# Reading an antibody interface on an HK97 gp10 family phage protein

How do you hold a protein by the edge of a strand, where backbone groups seek hydrogen bonds, while also suiting the oily and charged side chains of the helices next door? That is the problem posed by our target, an HK97 gp10 family phage protein from Nitrososphaerota, or possibly one domain of it.

Here is the target: MKGLDDELGPLLNKLEKKIKRRRLEKNKRKEMELVPEKGFSEICEKIILPVMVEYKKFLETKEESVLLNCAIEKSQQLVKGITFELKDSNPISNYRARRITFFPRDGRVHIFEEGTLGDAHPIEASYAKNEITEELVRKRLTGLIKEYVDKLLNSLK

And here is our starting antibody Fv: VH: QVQLLESGGKLVKPGGSLRLSCAASGFTFGNRNMIWIRQAPGKGLEWISYINGDGSETIYADSLMGRFTISRDNAKNSLYLQMNSLRTEDTAVYYCARESGTSSDNWITINLGLHWGQGTLVTVSS VL: DIVMTQSPLSLPVTPGEPASISCRSSQSLLVNNVFNAFEWYLQKPGQSPQLLIYLATYRDSGVPDRFSGSGSGTDFTLKISRVEAEDAGVYYCMQSLEHPYTFGGGTKVEIK

A model of the two together, with the target as the first chain:
Amino acid sequence: MKGLDDELGPLLNKLEKKIKRRRLEKNKRKEMELVPEKGFSEICEKIILPVMVEYKKFLETKEESVLLNCAIEKSQQLVKGITFELKDSNPISNYRARRITFFPRDGRVHIFEEGTLGDAHPIEASYAKNEITEELVRKRLTGLIKEYVDKLLNSLK
Amino acid sequence: QVQLLESGGKLVKPGGSLRLSCAASGFTFGNRNMIWIRQAPGKGLEWISYINGDGSETIYADSLMGRFTISRDNAKNSLYLQMNSLRTEDTAVYYCARESGTSSDNWITINLGLHWGQGTLVTVSS
Amino acid sequence: DIVMTQSPLSLPVTPGEPASISCRSSQSLLVNNVFNAFEWYLQKPGQSPQLLIYLATYRDSGVPDRFSGSGSGTDFTLKISRVEAEDAGVYYCMQSLEHPYTFGGGTKVEIK
Repeated sequence: MKGLDDELGPLLNKLEKKIKRRRLEKNKRKEMELVPEKGFSEICEKIILPVMVEYKKFLETKEESVLLNCAIEKSQQLVKGITFELKDSNPISNYRARRITFFPRDGRVHIFEEGTLGDAHPIEASYAKNEITEELVRKRLTGLIKEYVDKLLNSLK
Repeated sequence: QVQLLESGGKLVKPGGSLRLSCAASGFTFGNRNMIWIRQAPGKGLEWISYINGDGSETIYADSLMGRFTISRDNAKNSLYLQMNSLRTEDTAVYYCARESGTSSDNWITINLGLHWGQGTLVTVSS
Repeated sequence: DIVMTQSPLSLPVTPGEPASISCRSSQSLLVNNVFNAFEWYLQKPGQSPQLLIYLATYRDSGVPDRFSGSGSGTDFTLKISRVEAEDAGVYYCMQSLEHPYTFGGGTKVEIK
């Protein structure tokens, strides 16, 4: 797409990316089908959240926007998942946003790391509850940030 | 760094109207929920209004009785409070404040506190 | 609305001595057994409020370690291990569980 794409492409790409992102985000949350399990809230409180807060505070000193969210059951006092999301502050280029979710399933803790639109290689892993350590969470968040930075650097070429 | 600067506070007669502005800088304004909080002279803090990032959801304190309207212009990085039918009890310093994130559906944002502006004084007196 | 009850209302303190401020909420602020939606703010004379503690126990950046928050559910405490002159002002607790966010009535800390 040479002449017309150069002139109109940016606007059409912006629209297409926004539409695709909304569809992907809605579908991903439905596909996970998060369910609470005993013991996960304590892992979040004692291990995952403290590390996530530390990383969020650090990244915000570098003007990076971070969202921390819990998935809840409205009628229950249990958490179904906890996320750390690096948001791209530029709405047009939001494809660089990265998100990592910790959630319980079948007595284990699953970790799902994803980009925004059309991330062909999401990262999934599962661990026994006692394998969720501060060191593991730090390693996963550091990896998330490195991938985010790598994508940002490549987009500036 | 993050900065919020309120403006537009002045002396207004009872029954009058006034529009406050809050200029934001140092962060992506359109991604953040914003609130107005006021403090009457020598009194405590009172939350008065909320607007989410894209402006699709607004909430007001019951005590305002429909007299105030919160709005935002994300292209101008600005938050507004339109105040109508002002009363002497509306005399206060008005602060805008930024929440740490947003919530949607069954997801609750883990808030790490508010960032406050400097405040602007509204005086309602005859 | 969630009612926040703060005590004492006034707290004169000798420099170098400890101080303790209590806040009680009318309902639990503990979210899904993970965190408390609760904050402490300091408003120094002539200034806007500034964040001290979030999630009940986490100090904001730049807040001295003489400040500590504790508590969970409905009962929360802010402690200052050794009060300094710059700590004077009005301390407010706030719940951030649901809108409207509500504040305690304030505790005026005065250095004697």

Every structure is modelled, and every effect comes from comparing predicted interfaces, with nothing measured. H: and L: mark the heavy and light chains, and unprefixed residues belong to the target. Numbering runs sequentially along each chain.

At the start, CDR-H3 runs alongside the target from Leu68 to Ile72, pairing backbone with backbone. CDR-L1 reaches Ser41 and Val79, while H:Arg32 and L:Asp60 form salt bridges with Glu60 and Lys57. A script picks the swaps, and each candidate is built on the current lead and compared with it.

## 1. H:p.Ser100Leu

We flag this swap for a predicted affinity loss. The CDR-H3 serine only grazes Lys56 and Leu67, and with leucine the model cannot place the antibody reliably. Perhaps there is too little room for a larger, oily side chain.

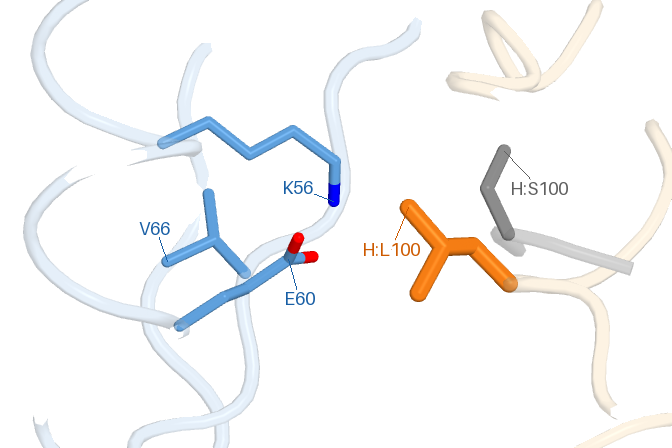
H:p.Ser100Leu near Lys56, Glu60 and Val66, with the old side chain gray, the new one orange and target residues blue. Dashes in these pictures mark polar contacts in a single prediction; the text counts only contacts that most of the models share.

## 2. H:p.Asn31Glu, H:p.Thr102Tyr and L:p.Asn32Phe

For this trio, the predicted affinity goes down. No dependable pose emerges. L:Asn32 nestles against Ile72 and Gln77 through Val79, hydrogen bonding to Ser41 and Leu78, so a ring may crowd it out. But the new charge near Asp88 or the bulk at H:102 could also contribute.

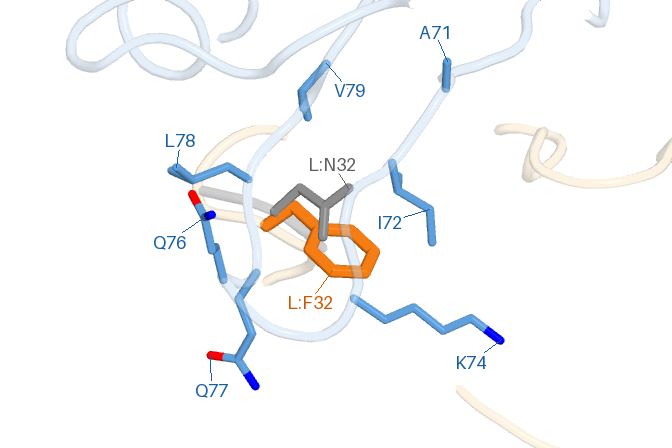
L:p.Asn32Phe beside Ile72, Gln77, Leu78 and Val79.

## 3. L:p.Leu30Ile and L:p.Leu55Lys

Against the current lead, predicted affinity is far lower. L:Leu30 brushes Gln77, and L:Leu55 brushes Leu49 and Val53. A charge beside that hydrophobic pair could be costly, though the candidate's pose is too uncertain to tell.

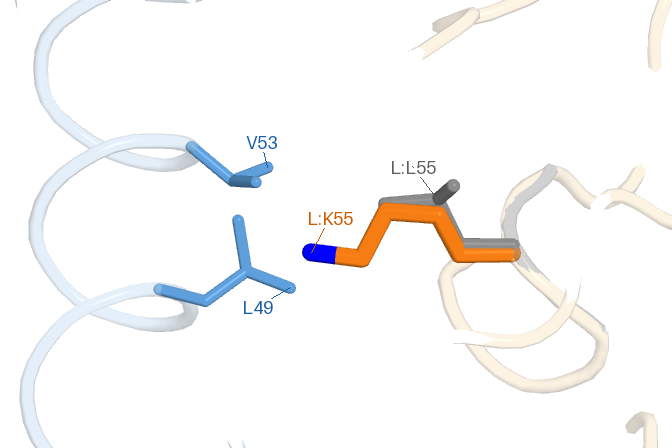
L:p.Leu55Lys, laid onto the earlier design's pose, near Leu49 and Val53.

## 4. H:p.Trp107Lys and L:p.Val34Asn

This pair probably impairs binding severely, according to the model. The tryptophan spreads over Leu34, Asn69 through Ala71, and Thr83, while the valine rests against Ser41, Cys44 and Val79. Both swaps replace hydrophobic surface with polar groups, which may be why no convincing complex forms.

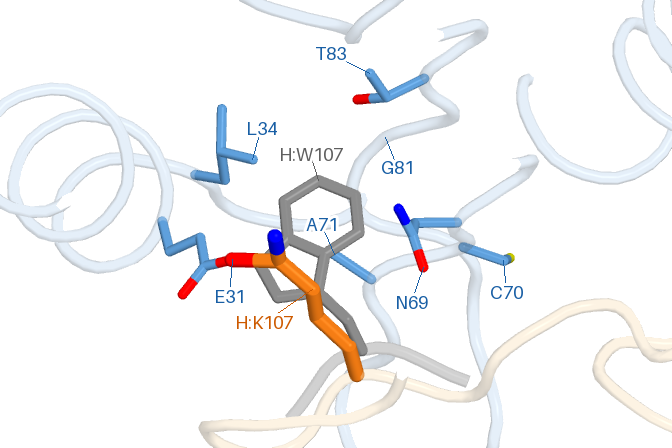
H:p.Trp107Lys among Leu34, Asn69, Ala71 and Thr83.

## 5. H:p.Asn106Thr

The predicted call here is essentially no change in binding. The backbone hydrogen bond to Ile72 disappears, and threonine just skims Ala71. Apparently this end of the strand pairing can loosen at little cost.

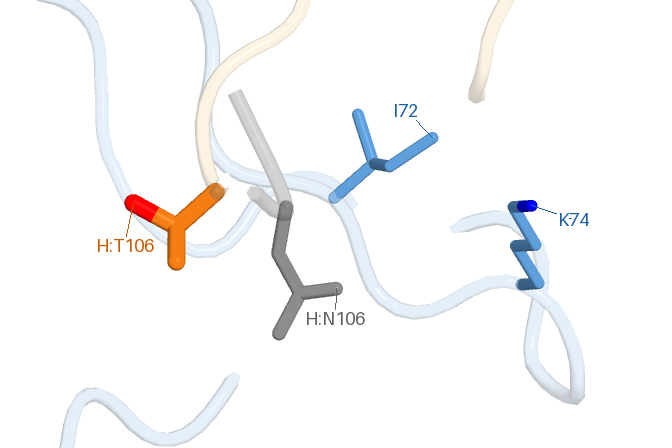
H:p.Asn106Thr near Ile72 and Lys74.

## 6. H:p.Thr58Ile, H:p.Ile108Tyr and L:p.Ala37Asn

Set against the current lead, this candidate's modelled binding is judged worse. Only H:Ile108 has steady target contacts, a backbone bond to Cys70 and packing against Ile72. With the new pose unresolved, we cannot single out a swap.

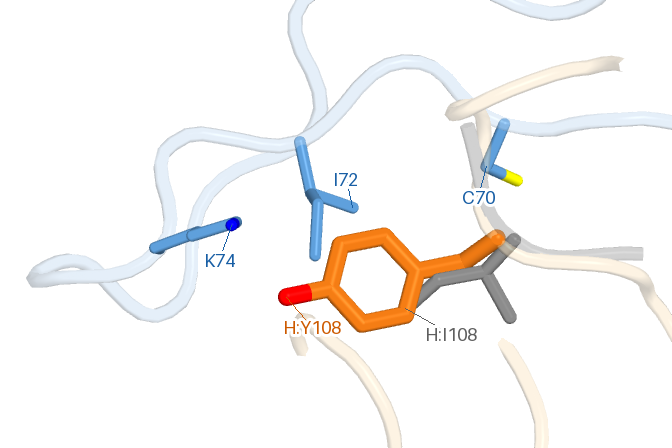
H:p.Ile108Tyr, laid onto the earlier design's pose, near Cys70, Ile72 and Lys74.

## 7. H:p.Thr102Ser and L:p.Asn32Ser

We flag these for a predicted affinity gain, and the candidate becomes the current lead. L:Ser32 gives up the hydrogen bond to Leu78 but keeps its backbone bond to Ser41. H:Ser102 now grazes Leu67 and Asn69, and H:Ile110 gains contact with Asn69, though L:Phe35 eases away from Leu49. Smaller side chains may let the loops settle, but the two swaps share the credit.

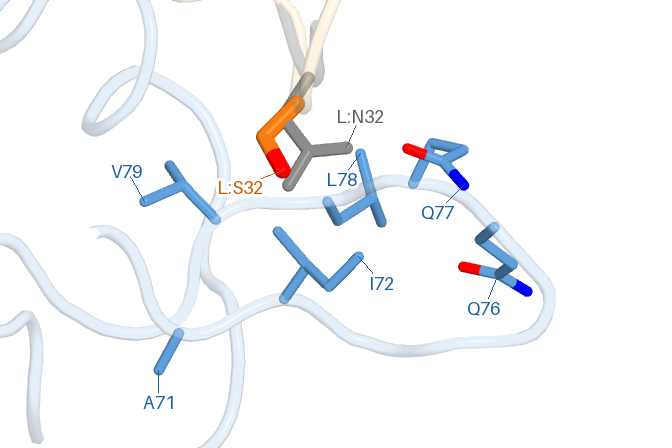
L:p.Asn32Ser beside Ile72, Gln77, Leu78 and Val79.

## 8. H:p.Ser102Thr, L:p.Asn33Ser and L:p.Phe35Arg

Predicted affinity goes sharply down, and no trustworthy pose remains. H:102 merely returns to its starting residue, and L:Asn33 has only glancing contacts with Ser41, Glu45 and Gln77. My suspect is arginine, which replaces a ring lying near Leu49 and Cys70 with a charge.

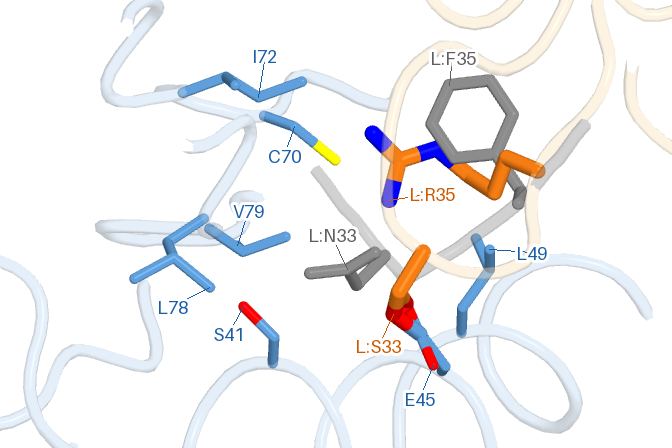
L:p.Phe35Arg and L:p.Asn33Ser near Ser41, Glu45, Leu49 and Cys70.

## 9. H:p.Ser103Tyr, L:p.Ser32Tyr and L:p.Ser61Ala

This candidate's expected affinity is far lower than the current lead's. H:Ser103 only skims Asn69, and L:Ser61 has no lasting contact. Again an aromatic ring at L:32 accompanies an unresolved complex, suggesting crowding by Leu78 and Val79, although the other swaps cloud the picture.

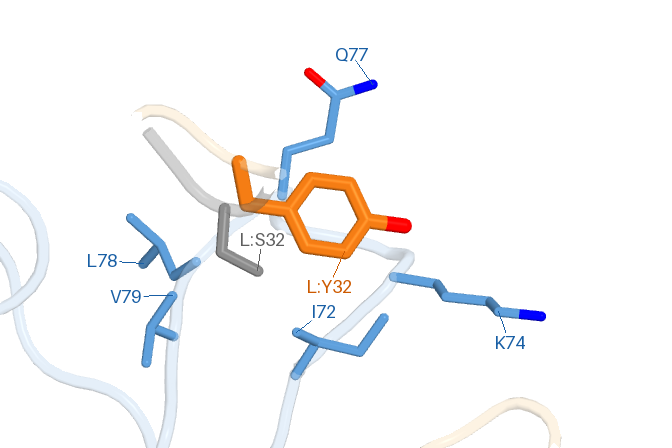
L:p.Ser32Tyr beside Ile72, Leu78 and Val79.

## 10. H:p.Gly30Ser, H:p.Ile108Tyr and L:p.Phe38Leu

Together these probably improve binding in the model, and all three carry forward. H:Tyr108 keeps isoleucine's contacts with Cys70 and Ile72, so tyrosine can fit here, despite candidate 6. The other two positions stay off the target, while L:Phe35 regains Leu49. These contacts don't reveal which swap helps.

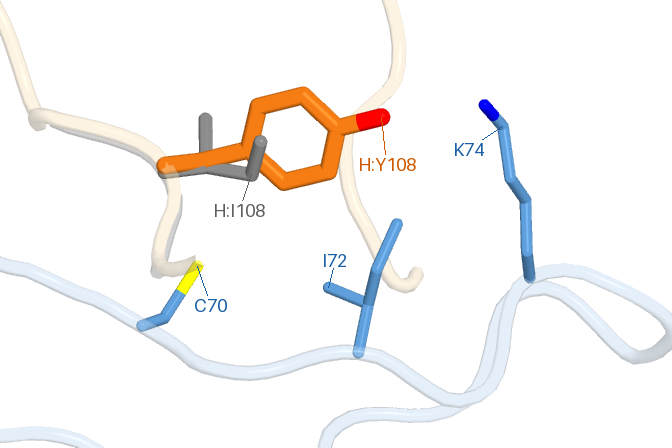
H:p.Ile108Tyr near Cys70, Ile72 and Lys74.

## 11. H:p.Asp105Glu, H:p.Tyr108Asn and L:p.Tyr54Phe

The predicted call is about the same binding, so we keep the current lead. H:Asn108 retains the Cys70 bond and the Ile72 contact, as you might expect if the backbone does much of the work. L:Phe54, in the framework, still meets Val53 and Lys57 without a hydroxyl. H:105 stays off the target, and H:Asn31 loses a hydrogen bond to Ser65.

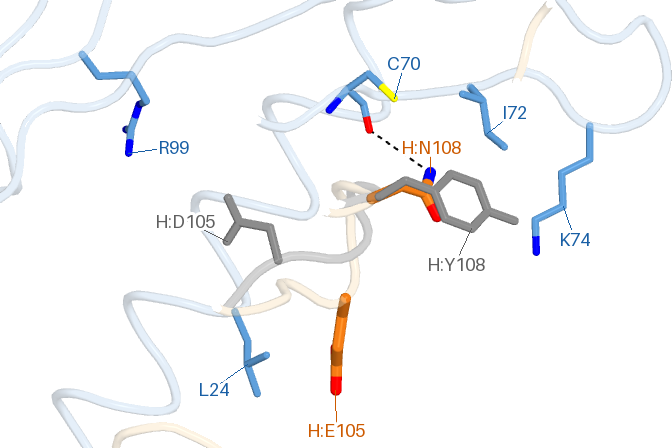
H:p.Tyr108Asn and H:p.Asp105Glu with Leu24, Cys70, Ile72 and Arg99.

## 12. L:p.Ser32Gly

This candidate's modelled binding is judged better, making it the current lead. Glycine sheds serine's contacts with Ile72, Leu78 and Val79 yet keeps the backbone bond to Ser41. Meanwhile L:Val31 reaches Ile72, and H:Trp107 gains packing and a hydrogen bond with the target's Glu31. Here one swap earns the credit, plausibly by giving the loop room or flexibility.

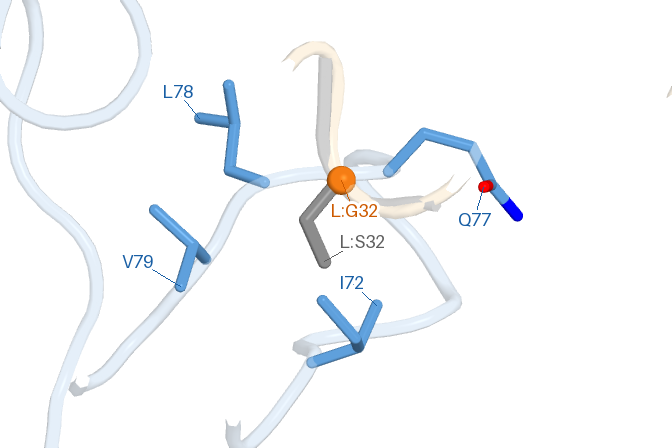
L:p.Ser32Gly beside Ile72, Gln77, Leu78 and Val79.

## 13. H:p.Asp105Glu

We flag this swap as roughly neutral for predicted affinity. Aspartate's faint contact with the target's Glu31 goes, as do those H:Trp107 makes there. So the Glu31 contacts seem unlikely to explain glycine's benefit by themselves.

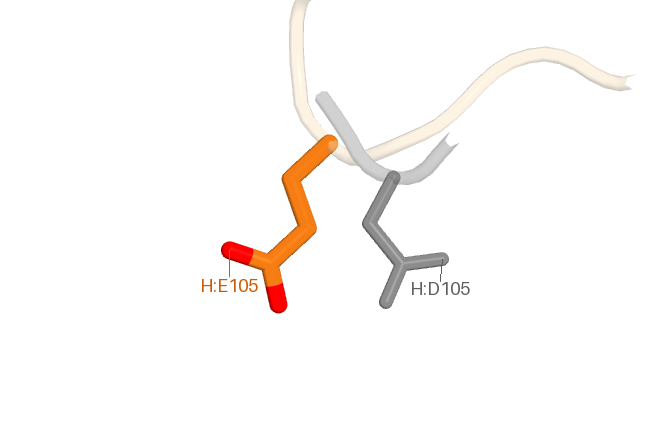
H:p.Asp105Glu, with no target residue close enough to draw.

## 14. H:p.Asn31Ser and H:p.Ile110Leu

Predicted affinity falls steeply. H:Ser31 loses Ser65 and Lys87. H:Leu110 keeps its backbone bond to Leu68 but lets go of Cys70 and Ile82, and H:Trp107 loses Glu31. Since candidate 11 tolerates losing the Ser65 bond, I suspect leucine's different branching, though neither swap is tested alone.

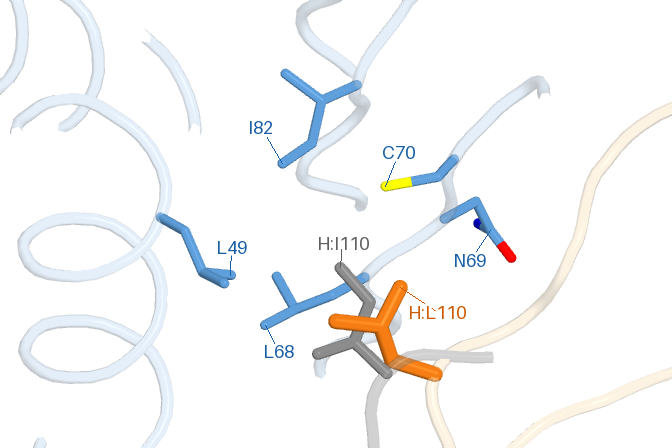
H:p.Ile110Leu among Leu49, Leu68, Cys70 and Ile82.

## 15. H:p.Thr28Ser, H:p.Leu112Val and L:p.Tyr54Arg

Next to the current lead, computed affinity is far lower. H:Ser28 loosens from Ser89, and the shorter H:Val112 keeps Lys56 but no longer reaches Val53 or Lys57. L:Arg54 only grazes those two and Glu60, bringing positive charge near Lys57. Thinner cover over this helix is a likely cause, though H:Asn31 and H:Ile110 also lose contacts.

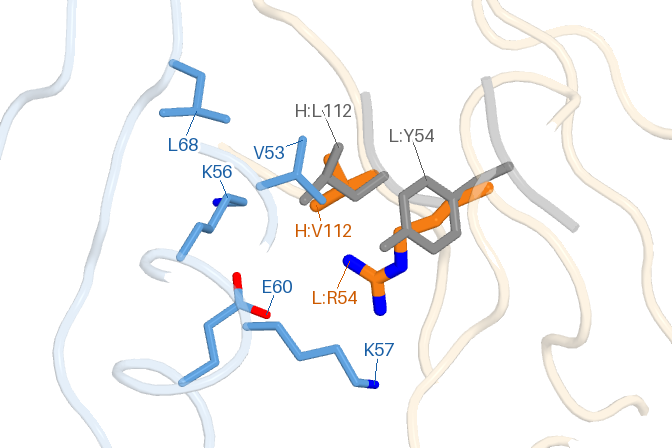
H:p.Leu112Val and L:p.Tyr54Arg facing Val53, Lys56, Lys57 and Glu60.

## 16. L:p.Val31Leu and L:p.Tyr54Val

The model says this pair probably impairs binding. L:Leu31 still meets Ile72, but L:Val54 loses both Val53 and Lys57, and H:Trp107 slips from Glu31. With phenylalanine tolerated earlier, the inference is that L:54 needs a ring's reach.

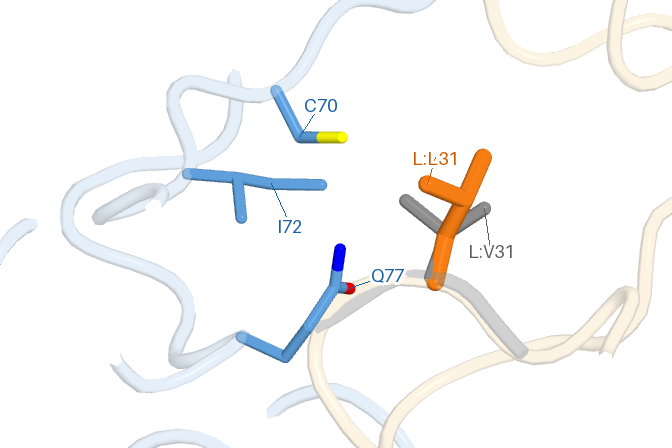
L:p.Val31Leu near Cys70, Ile72 and Gln77.

## 17. L:p.Glu98Gln

The predicted call is little or no effect on binding. Neither residue at this CDR-L3 position makes steady target contact, so the charge seems to matter little.

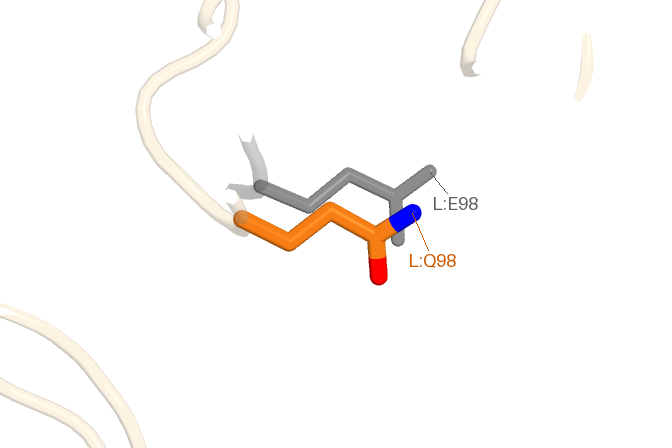
L:p.Glu98Gln, with no target residue close enough to draw.

## What this target wants

The best design overall is candidate 12, carrying H:p.Gly30Ser, H:p.Thr102Ser, H:p.Ile108Tyr, L:p.Asn32Gly and L:p.Phe38Leu. Its interface is modelled with confidence, and its predicted binding is far better than where we began.

Here is its sequence: VH: QVQLLESGGKLVKPGGSLRLSCAASGFTFSNRNMIWIRQAPGKGLEWISYINGDGSETIYADSLMGRFTISRDNAKNSLYLQMNSLRTEDTAVYYCARESGSSSDNWYTINLGLHWGQGTLVTVSS VL: DIVMTQSPLSLPVTPGEPASISCRSSQSLLVGNVFNALEWYLQKPGQSPQLLIYLATYRDSGVPDRFSGSGSGTDFTLKISRVEAEDAGVYYCMQSLEHPYTFGGGTKVEIK

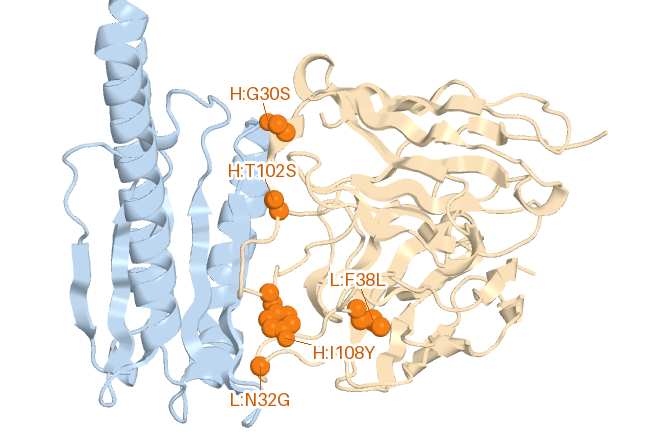
The final complex, with the target pale blue, the binder pale orange and side chains that differ from the start as orange spheres.

The predictions favor a CDR-H3 that pairs its backbone with Leu68 and Cys70, with a broad aromatic at H:107 and isoleucine at H:110. H:108 is more forgiving, accommodating isoleucine, tyrosine or asparagine. Over Val53 and Lys57, they favor leucine at H:112 and an aromatic ring at L:54, flanked by the salt bridges from H:Arg32 and L:Asp60, which no candidate tests directly.

In CDR-L1, they favor glycine at L:32, its backbone bonded to Ser41, with hydrophobic residues at L:34 and L:35. They disfavor bulk at L:32 or H:100, shorter side chains over the helix, and charges facing the oily patch around Leu49. Most of these lessons rest on grouped swaps, so treat them as inferences. The best isolated evidence for a predicted gain comes from taking a side chain away.